Swapping residues in a minibinder against a Caenorhabditis ZZ-type domain-containing protein

The target was a ZZ-type domain-containing protein from Caenorhabditis, possibly just one domain of it, with this sequence: MDKSEELELVPPELRQAVEDEHNNPTEVWKSGMGQLVQCSGTPGKKVYVTFYTHLDKKIIELYLEEAYALDQISKVAAKLLPTVEWKVCSGTQYQTDFEFNSSRQVYDSIKTTLIYQFNYLLVRLERLHPIRPFDQEANCNECRQMILGHRFKCTECADFDICQRCEARSIHPEHAMLRIVSKGTTHIPHYITANAPRYVFA

The starting design was this 78-residue minibinder: SEETLEEIIEKMKKFYEYAVRMAERAKRGELSDFQKYPLRGPMEFLNNLIEKYLEKHPDNKELKELEKKIKKLMEEFQ

Co-folded model of the target and the binder:
């Protein structure tokens, strides 16, 4: 598998969102506040910042200011991944070194190539709360494998579950199946199970 | 004002030339492991920067050649 094929496995929305924001940030990676965090109009040090997640990387050119560097990279991170909370760390795609706790620490972590003065910084965005969306903690009754992904639970059989692949083969067609996307969503409202036995006659 | 693509590529080439000289010293046993480790970060950075500019300039011959060269150097450099 070449690198192009590996990169295509990275969610396209991460790449697109970063490119769209980068290409249209325009007049604004100076502090937008113009007060204490504003930097009197003087641009900071030009730094190539590589933002890593566990899936992707993106290099963004920033002008980091010693007093505000953590706020600056945190604002970029929030624009890159607006729907997820991240810890802003030193690190790479495969390794998290430490969490940045101050702008001084960020600024002191800027590295310079020895000869040609590329200033760079490696930032790892670590998911604040790890999520395991596909661990259903159940095994498929057909293939006997652990269910990763959608769990299909029979609404009538005791303790009968099948994985997404086996459900696609319709191996249990005689009963309705409940599709469970997240393991915490197994509550079935009474109106769904209103297949009550007949016990009252006219 | 802002650096042109040609200026950036020239910096990349000069950095690559430096990395080659250091790799040759390492092959001759003139560098300890501690002297080698400072080179891995800069080489990874260069590779990442080349990839960034190739996204915007996918047909640029010099960037393609630099990409091949740095990746080969990283493989040869322990």
């Amino acid at each position: 598998m070449d690198k192009s094929e590996e990169l295509e496995l990275v969610p396209p929305e991460l790449r697109q969102a970063v490119e769209d924001e980068h290409n249209n940030p325009t007049e604004v990676w100076k502090s937008g506040m113009g007060q204490l965090v504003q930097c009197s109009g003087t641009p900071g040090k030009k730094v190539y910042v590589t933002f890593y997640t566990h899936l992707d990387k993106k290099i963004i050119e920033l002008y980091l200011e010693e007093a505000y560097a953590l706020d600056q990279i945190s604002k970029v991170a929030a624009k890159l991944l607006p729907t997820v909370e991240w810890k802003v760390c030193s690190g790479t795609q495969y390794q998290t070194d430490f969490e940045f706790n101050s702008s001084r620490q960020v600024y002191d972590s800027i590295k310079t190539t020895l000869i040609y003065q590329f200033n760079y910084l490696l930032v790892r965005l670590e998911r604040l709360h790890p999520i395991r969306p596909f661990d259903q903690e159940a095994n498929c009754n057909e293939c006997r494998q652990m269910i990763l992904g959608h769990r299909f639970k029979c609404t009538e059989c005791a303790d009968f579950d099948i994985c997404q692949r086996c459900e696609a083969r319709s191996i249990h067609p005689e009963h309705a199946m409940l599709r469970i996307v997240s393991k915490g969503t197994t509550h079935i409202p009474h109106y769904i199970t209103a297949n009550a036995p007949r016990y009252v006659f006219a | 004002s802002e650096e042109t693509l040609e200026e950036i590529i020239e910096k990349m080439k000069k950095f690559y030339e430096y990395a080659v000289r250091m790799a040759e010293r390492a092959k001759r046993g003139e560098l300890s492991d501690f002297q080698k480790y400072p080179l891995r970060g800069p080489m990874e950075f260069l590779n990442n920067l080349i990839e960034k500019y190739l996204e915007k300039h996918p047909d640029n011959k010099e960037l393609k050649e630099l990409e091949k060269k740095i990746k080969k150097l990283m493989e040869e450099f322990q």

All structures and binding effects here are model predictions, and experiments might show something different.

The first design made the swap N48F in the binder's second helix, and it was computed to be unfavorable. Binder N48 had hydrogen-bonded to target Y52 and K57 while resting against target K57 and I59. With phenylalanine there, the model could not place the binder with confidence. A bulky ring cannot replace the hydrogen bonds of a small amide, which may account for the loss. The starting sequence remained the working design.

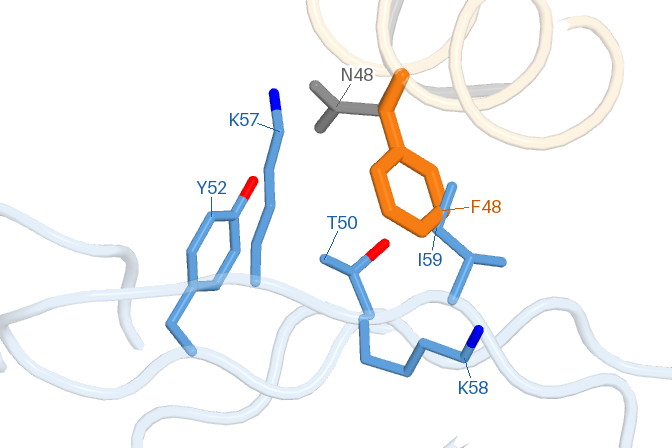
N48F near target Y52, K57 and I59, with the variant laid onto the earlier pose and, as in all close-ups, the old side chain gray, the new one orange and target residues blue. In every panel, a dashed line is a polar contact in that particular model; the text follows the consensus of the predictions, so the two can differ.

Y18E/K52Y changed a residue in each of the first two helices and gave a predicted gain. Binder Y18 had lain against L114 and I115 in a target loop, whereas the new glutamate made no lasting contact. In the second helix, binder Y52 kept the lysine's contact with target I59 and added a hydrogen bond to target E61. Tyrosine plausibly suited this strand surface, offering a ring to the isoleucine and a hydroxyl to the acid. Binder F15 also reached target F118, and binder Y53 formed a hydrogen bond to target Y48. Neither swap could be credited alone, and both entered the working design.

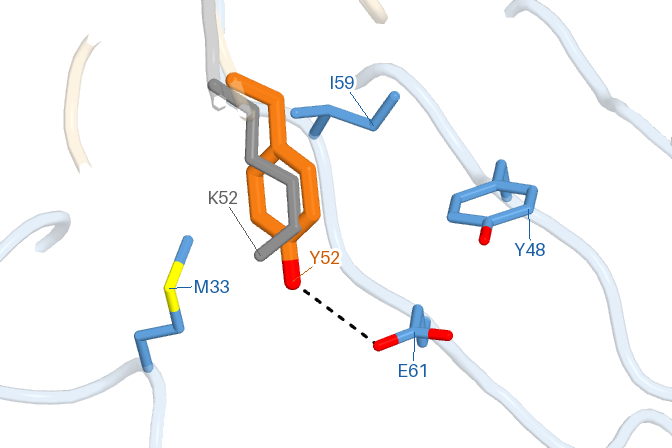
K52Y beside target Y48, I59 and E61, with the old binder laid onto the new pose.

With P42A/E51A, both in the second helix, predicted binding was essentially unchanged. Binder residue 42 only grazed target Y120, whether proline or alanine. Binder E51 had formed a salt bridge with target K57, which alanine gave up, while binder K11 gained a hydrogen bond to the backbone of target Q117 and binder F15 met target L114. The bridge may have been worth little, as is common for charges exposed to water, or the other changes may have offset its loss. Neither swap was kept.

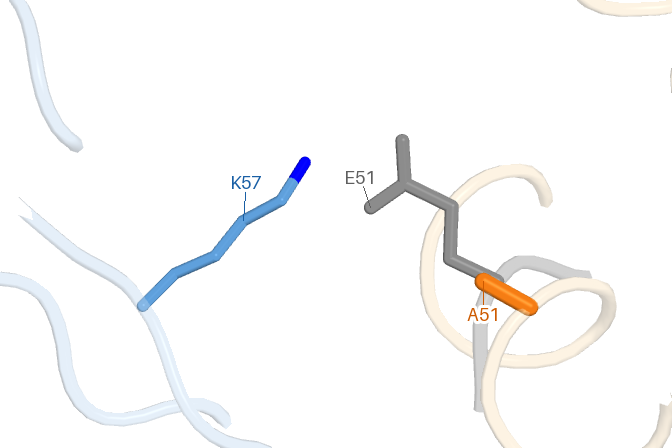
E51A and the target's K57.

E18Y/P42A was about as likely to bind as the working design, by the model. Where binder E18 had made no stable contact, the restored tyrosine just brushed target I115 and Y116, and binder A42 again stayed at the fringe of target Y120. Such glancing contacts probably buried too little surface to matter, and the pair was set aside.

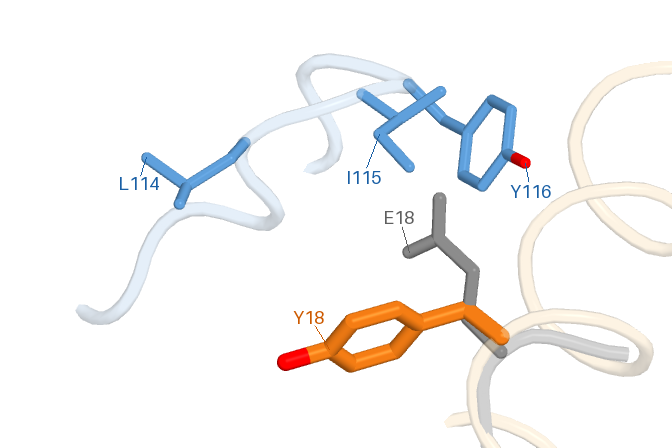
E18Y next to target L114, I115 and Y116.

E2D, in the loop at the binder's N-terminus, was computed to be neutral. Neither acid held a contact with the target, so shortening the side chain while keeping its charge left the interface little to respond to. The working design retained E2.

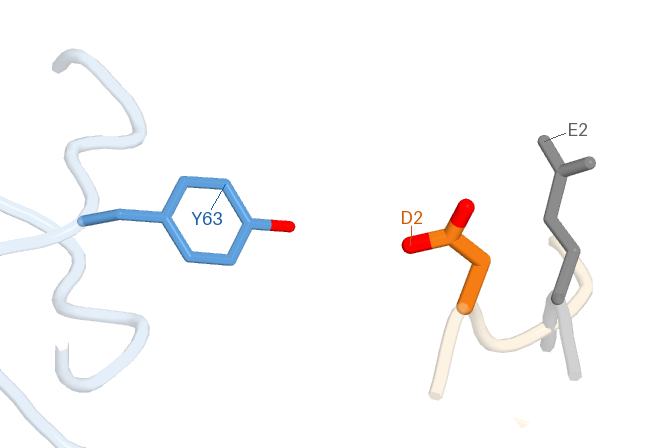
E2D shown with target Y63.

The swap M22Q in the first helix brought neither a predicted gain nor a loss. Binder M22 had no consistent contact with the target, and the more polar glutamine found none. The hydrogen bond from binder K11 to the backbone of target Q117 appeared again, without any evident benefit. Methionine stayed.

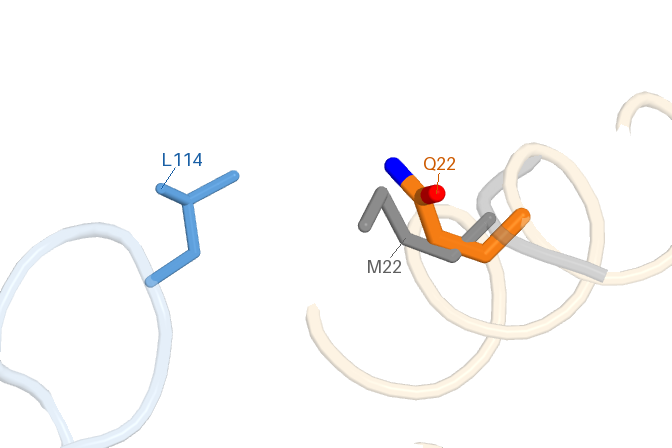
M22Q shown with target L114.

For E18Y/Y37K, the model saw no real change in the likelihood of binding. The binder shifted its pose, and its Y18 settled against target L9 and V10, a hydrophobic pair near the target's N-terminus that binder E18 had not engaged. Binder residue 37, in the second helix, made no firm contact as tyrosine or lysine. The different pose offered no computed advantage, so the working design still carried only Y18E/K52Y.

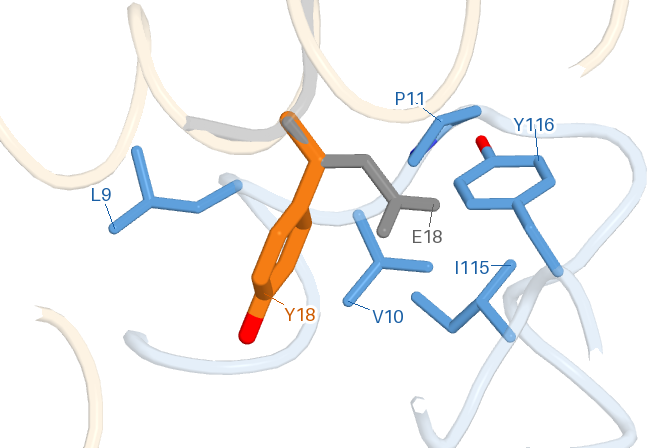
E18Y with target L9, V10, I115 and Y116, the old binder laid onto the new pose.

F15S, in the first helix, produced a large predicted gain. Binder F15 had pressed against target T113 and F118, while the serine only skimmed target T113, I115, Q117 and F118. Elsewhere, binder L39 came to rest on target L114, and binder E44 lost its hydrogen bond to target Y52. One reading is that the phenyl ring had crowded the target loop, and that a small residue let the helices seat more comfortably around it. A side chain can touch the target and still be in the way. S15 joined the working design.

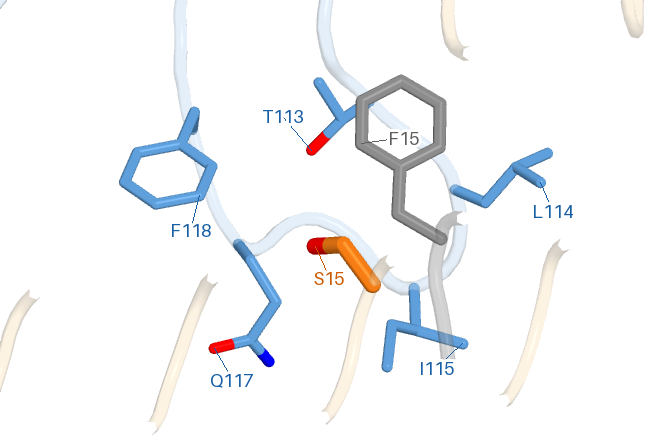
F15S facing target T113, L114, I115, Q117 and F118.

G41F/Y52E, both in the second helix, made the binder less likely to bind, by the model. Binder G41 had been at the edge of target Y120, and phenylalanine achieved only faint contact with target Y120 and L122. Binder Y52 had covered target I59 and E61; the glutamate kept I59 but exchanged E61 for a salt bridge with target K58. Binder L49 picked up target I59, but binder Y53 lost both its hydrogen bond and its packing with target Y48. The new charge pair may have been poor payment for the tyrosine contacts, although the added bulk at binder position 41 could also have hurt. Both swaps were dropped.

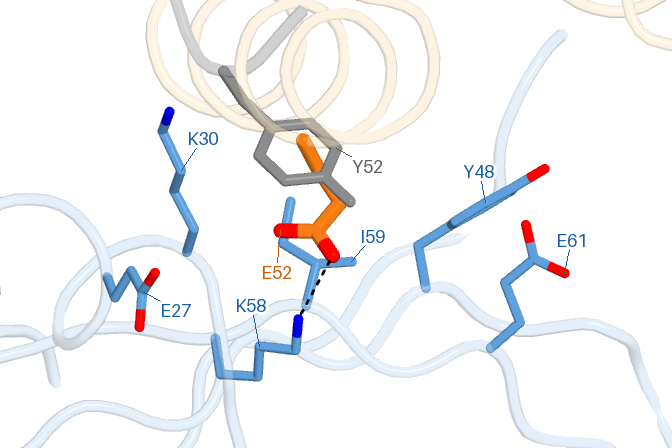
Y52E among target Y48, K58, I59 and E61.

A large predicted loss followed from I8V/L49F. In the first helix, binder I8 had leaned on target F118, and the shorter valine no longer held that contact. In the second, binder F49 met target Y48 and F118 just as leucine had. Binder E44 regained its hydrogen bond to target Y52, but the salt bridge from binder E3 to target K46 disappeared, as did the packing of binder M12 on target F118 and of binder Y52 on target E61. Less bulk on one side of target F118 and more on the other may have spoiled a close fit, though the two effects could not be separated. The working design kept I8 and L49.

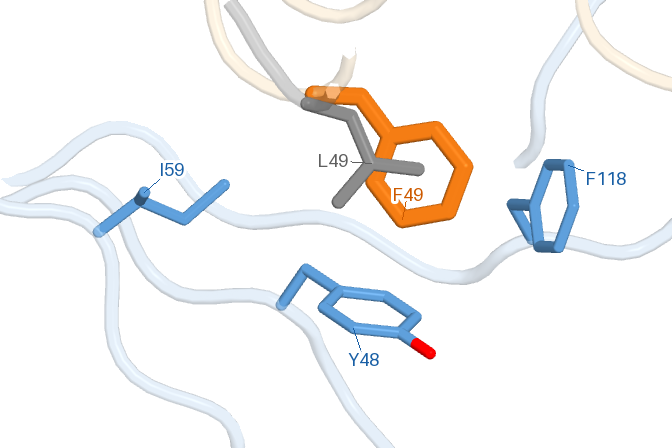
L49F against target Y48, I59 and F118.

E18W was computed to be unfavorable. In the working design that now carried S15, binder E18 lay against target L114 and I115. Tryptophan contacted the same residues, but binder L39 lost its hold on target L114. Although a large ring might seem a natural partner for this hydrophobic pair, it apparently displaced an existing contact without finding a new one. Glutamate was retained.

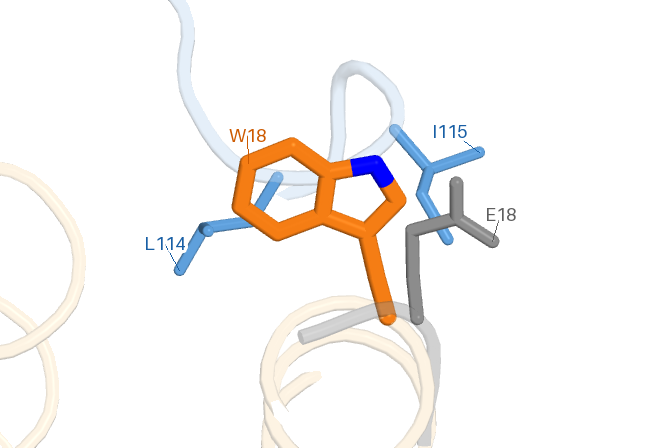
E18W beside target L114 and I115.

By the model, F45L was far less likely to bind. From the second helix, binder F45 had spanned target Y48, T113, F118 and Y120, a largely aromatic patch where the strands met the loop. Leucine held on to target Y120 alone, and a new contact between binder N48 and target I59 did not make up for it. This single swap suggested that being hydrophobic was not enough here, and that the reach and flat face of the ring mattered. F45 stayed in place.

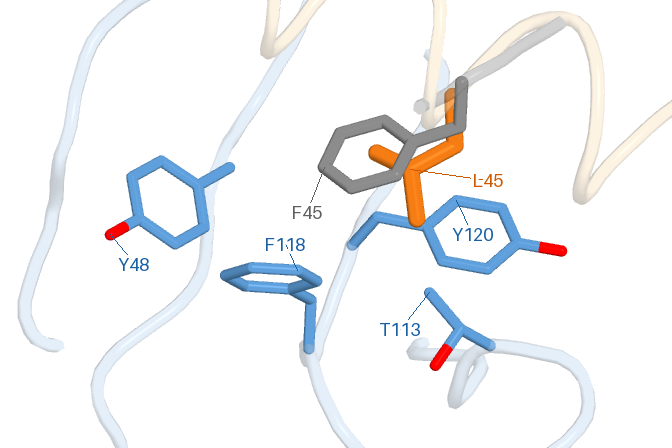
F45L amid target Y48, T113, F118 and Y120.

E2M/F45W was computed to be strongly unfavorable. Binder E2 had by now been grazing target Y63, and methionine made no lasting contact. Binder W45 reached target Y48, T113, F118 and Y120 just as phenylalanine had, and binder Y52 additionally met target Y48, so the contacts did not explain the loss. The larger indole may have fitted the patch poorly, but a contribution from E2M could not be excluded. Neither swap was carried forward.

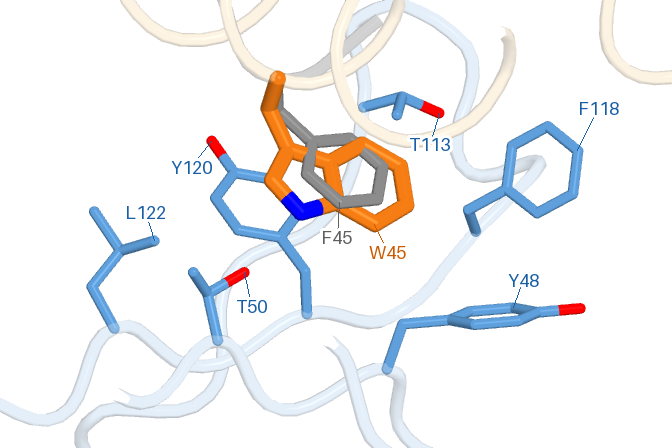
F45W surrounded by target Y48, T113, F118 and Y120.

Y53E, in the second helix, came out as a predicted loss. Binder Y53 had packed against target Y48 and hydrogen-bonded to both target Y48 and E61. Glutamate kept none of this, and neighboring binder Y52 also lost its packing on target E61, while the hydrogen bond from binder E44 to target Y52 returned. The swap removed a ring and placed a negative charge near a target acid, and either could have cost something. The working design kept its tyrosine.

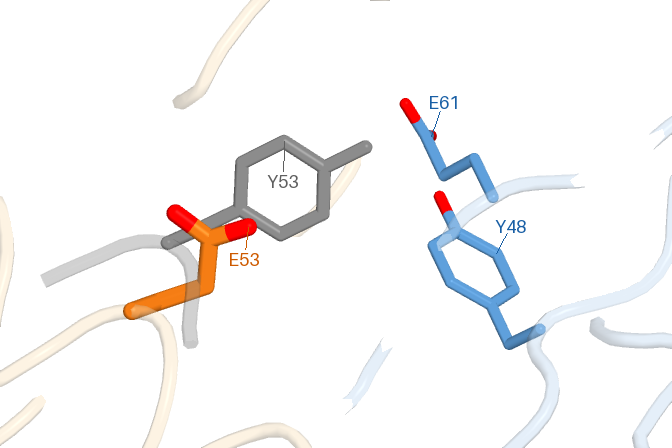
Y53E near target Y48 and E61.

The conservative swap L49I left the binder less likely to bind, by the model. Isoleucine touched target Y48 and F118 as binder L49 had, and binder E44 again recovered its hydrogen bond to target Y52, so the contacts offered no clear reason. Isoleucine branches closer to the backbone and is somewhat less suited to helices, which may have mattered in a snug site. Leucine was kept.

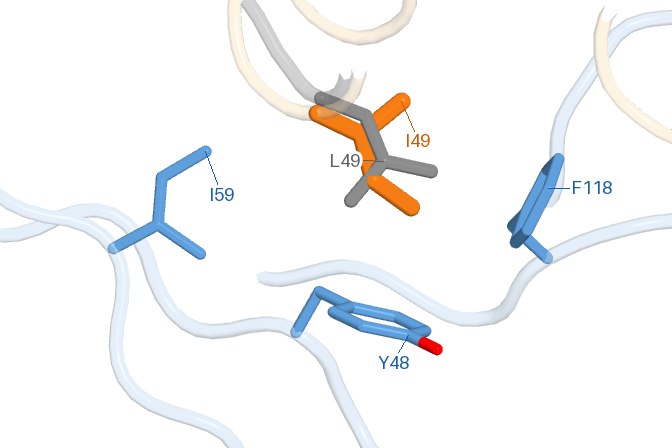
L49I with target Y48, I59 and F118.

I8W/S15W, both in the first helix, resulted in a large predicted loss. Binder I8 had packed on target F118, and binder S15 had sat lightly against the loop around it. With tryptophan at both positions, no reliable pose emerged. Crowding of that loop would agree with the earlier benefit of shrinking binder residue 15, although neither tryptophan was tested alone. The pair was discarded.

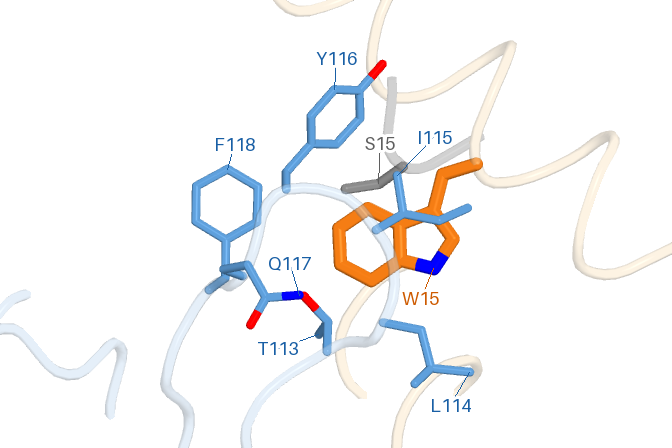
S15W facing the target stretch from T113 to F118.

Y37K/P38R, in the second helix, was computed to be favorable. Neither binder position held a contact with the target before or after, so direct contacts could not account for the gain. Replacing a proline may have steadied the helix, or the added positive charge may have acted at a distance. Y37K had appeared earlier in a neutral pair, but on a different background, so the credit could not be divided. Both swaps entered the working design.

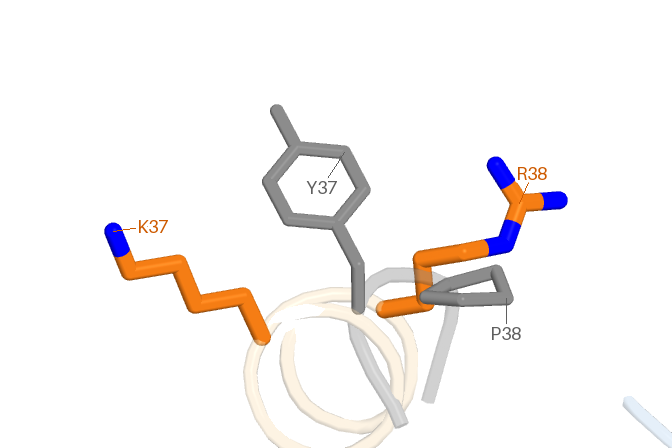
Y37K/P38R, with no target residue close enough to be drawn.

That design was the best overall. It carried F15S/Y18E/Y37K/P38R/K52Y and was, by the model, far more likely to bind than the start, with a confidently predicted interface. Its sequence was: SEETLEEIIEKMKKSYEEAVRMAERAKRGELSDFQKKRLRGPMEFLNNLIEYYLEKHPDNKELKELEKKIKKLMEEFQ

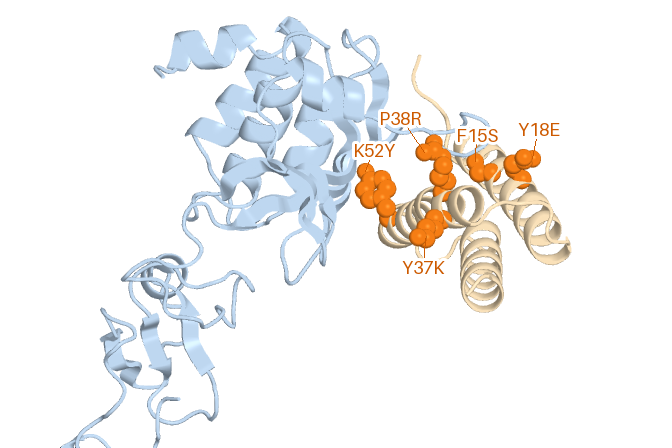
The whole final complex, with the target pale blue, the binder pale orange and the side chains that differ from the start as orange spheres.

For this target, the predictions favored a closely fitted hydrophobic center: phenylalanine at binder position 45 against target Y48, T113, F118 and Y120, and leucine at binder position 49 against target Y48 and F118. Binder I8, K11 and M12 also gathered around target F118. Along the rest of that loop, the model preferred a small residue at binder position 15, with binder E18, L39 and P42 resting on target L114.

On the strands, the favored designs had tyrosines at binder positions 52 and 53, combining packing and hydrogen bonds across target Y48, I59 and E61, and a small polar side chain, asparagine, at binder position 48 beside target K57. Salt bridges joined binder E3, E51 and K56 to target K46, K57 and E61, respectively, though the one from E51 appeared dispensable when tested. Away from the interface, binder K37 and R38 were favored as a pair.

The predictions argued against large rings at binder positions 15, 18 and 48, leucine at 45, isoleucine at 49 and glutamate at 53. On the weaker evidence of paired swaps, they also discouraged resizing binder residue 8, enlarging 41, 45 or 49, and placing an acid at 52.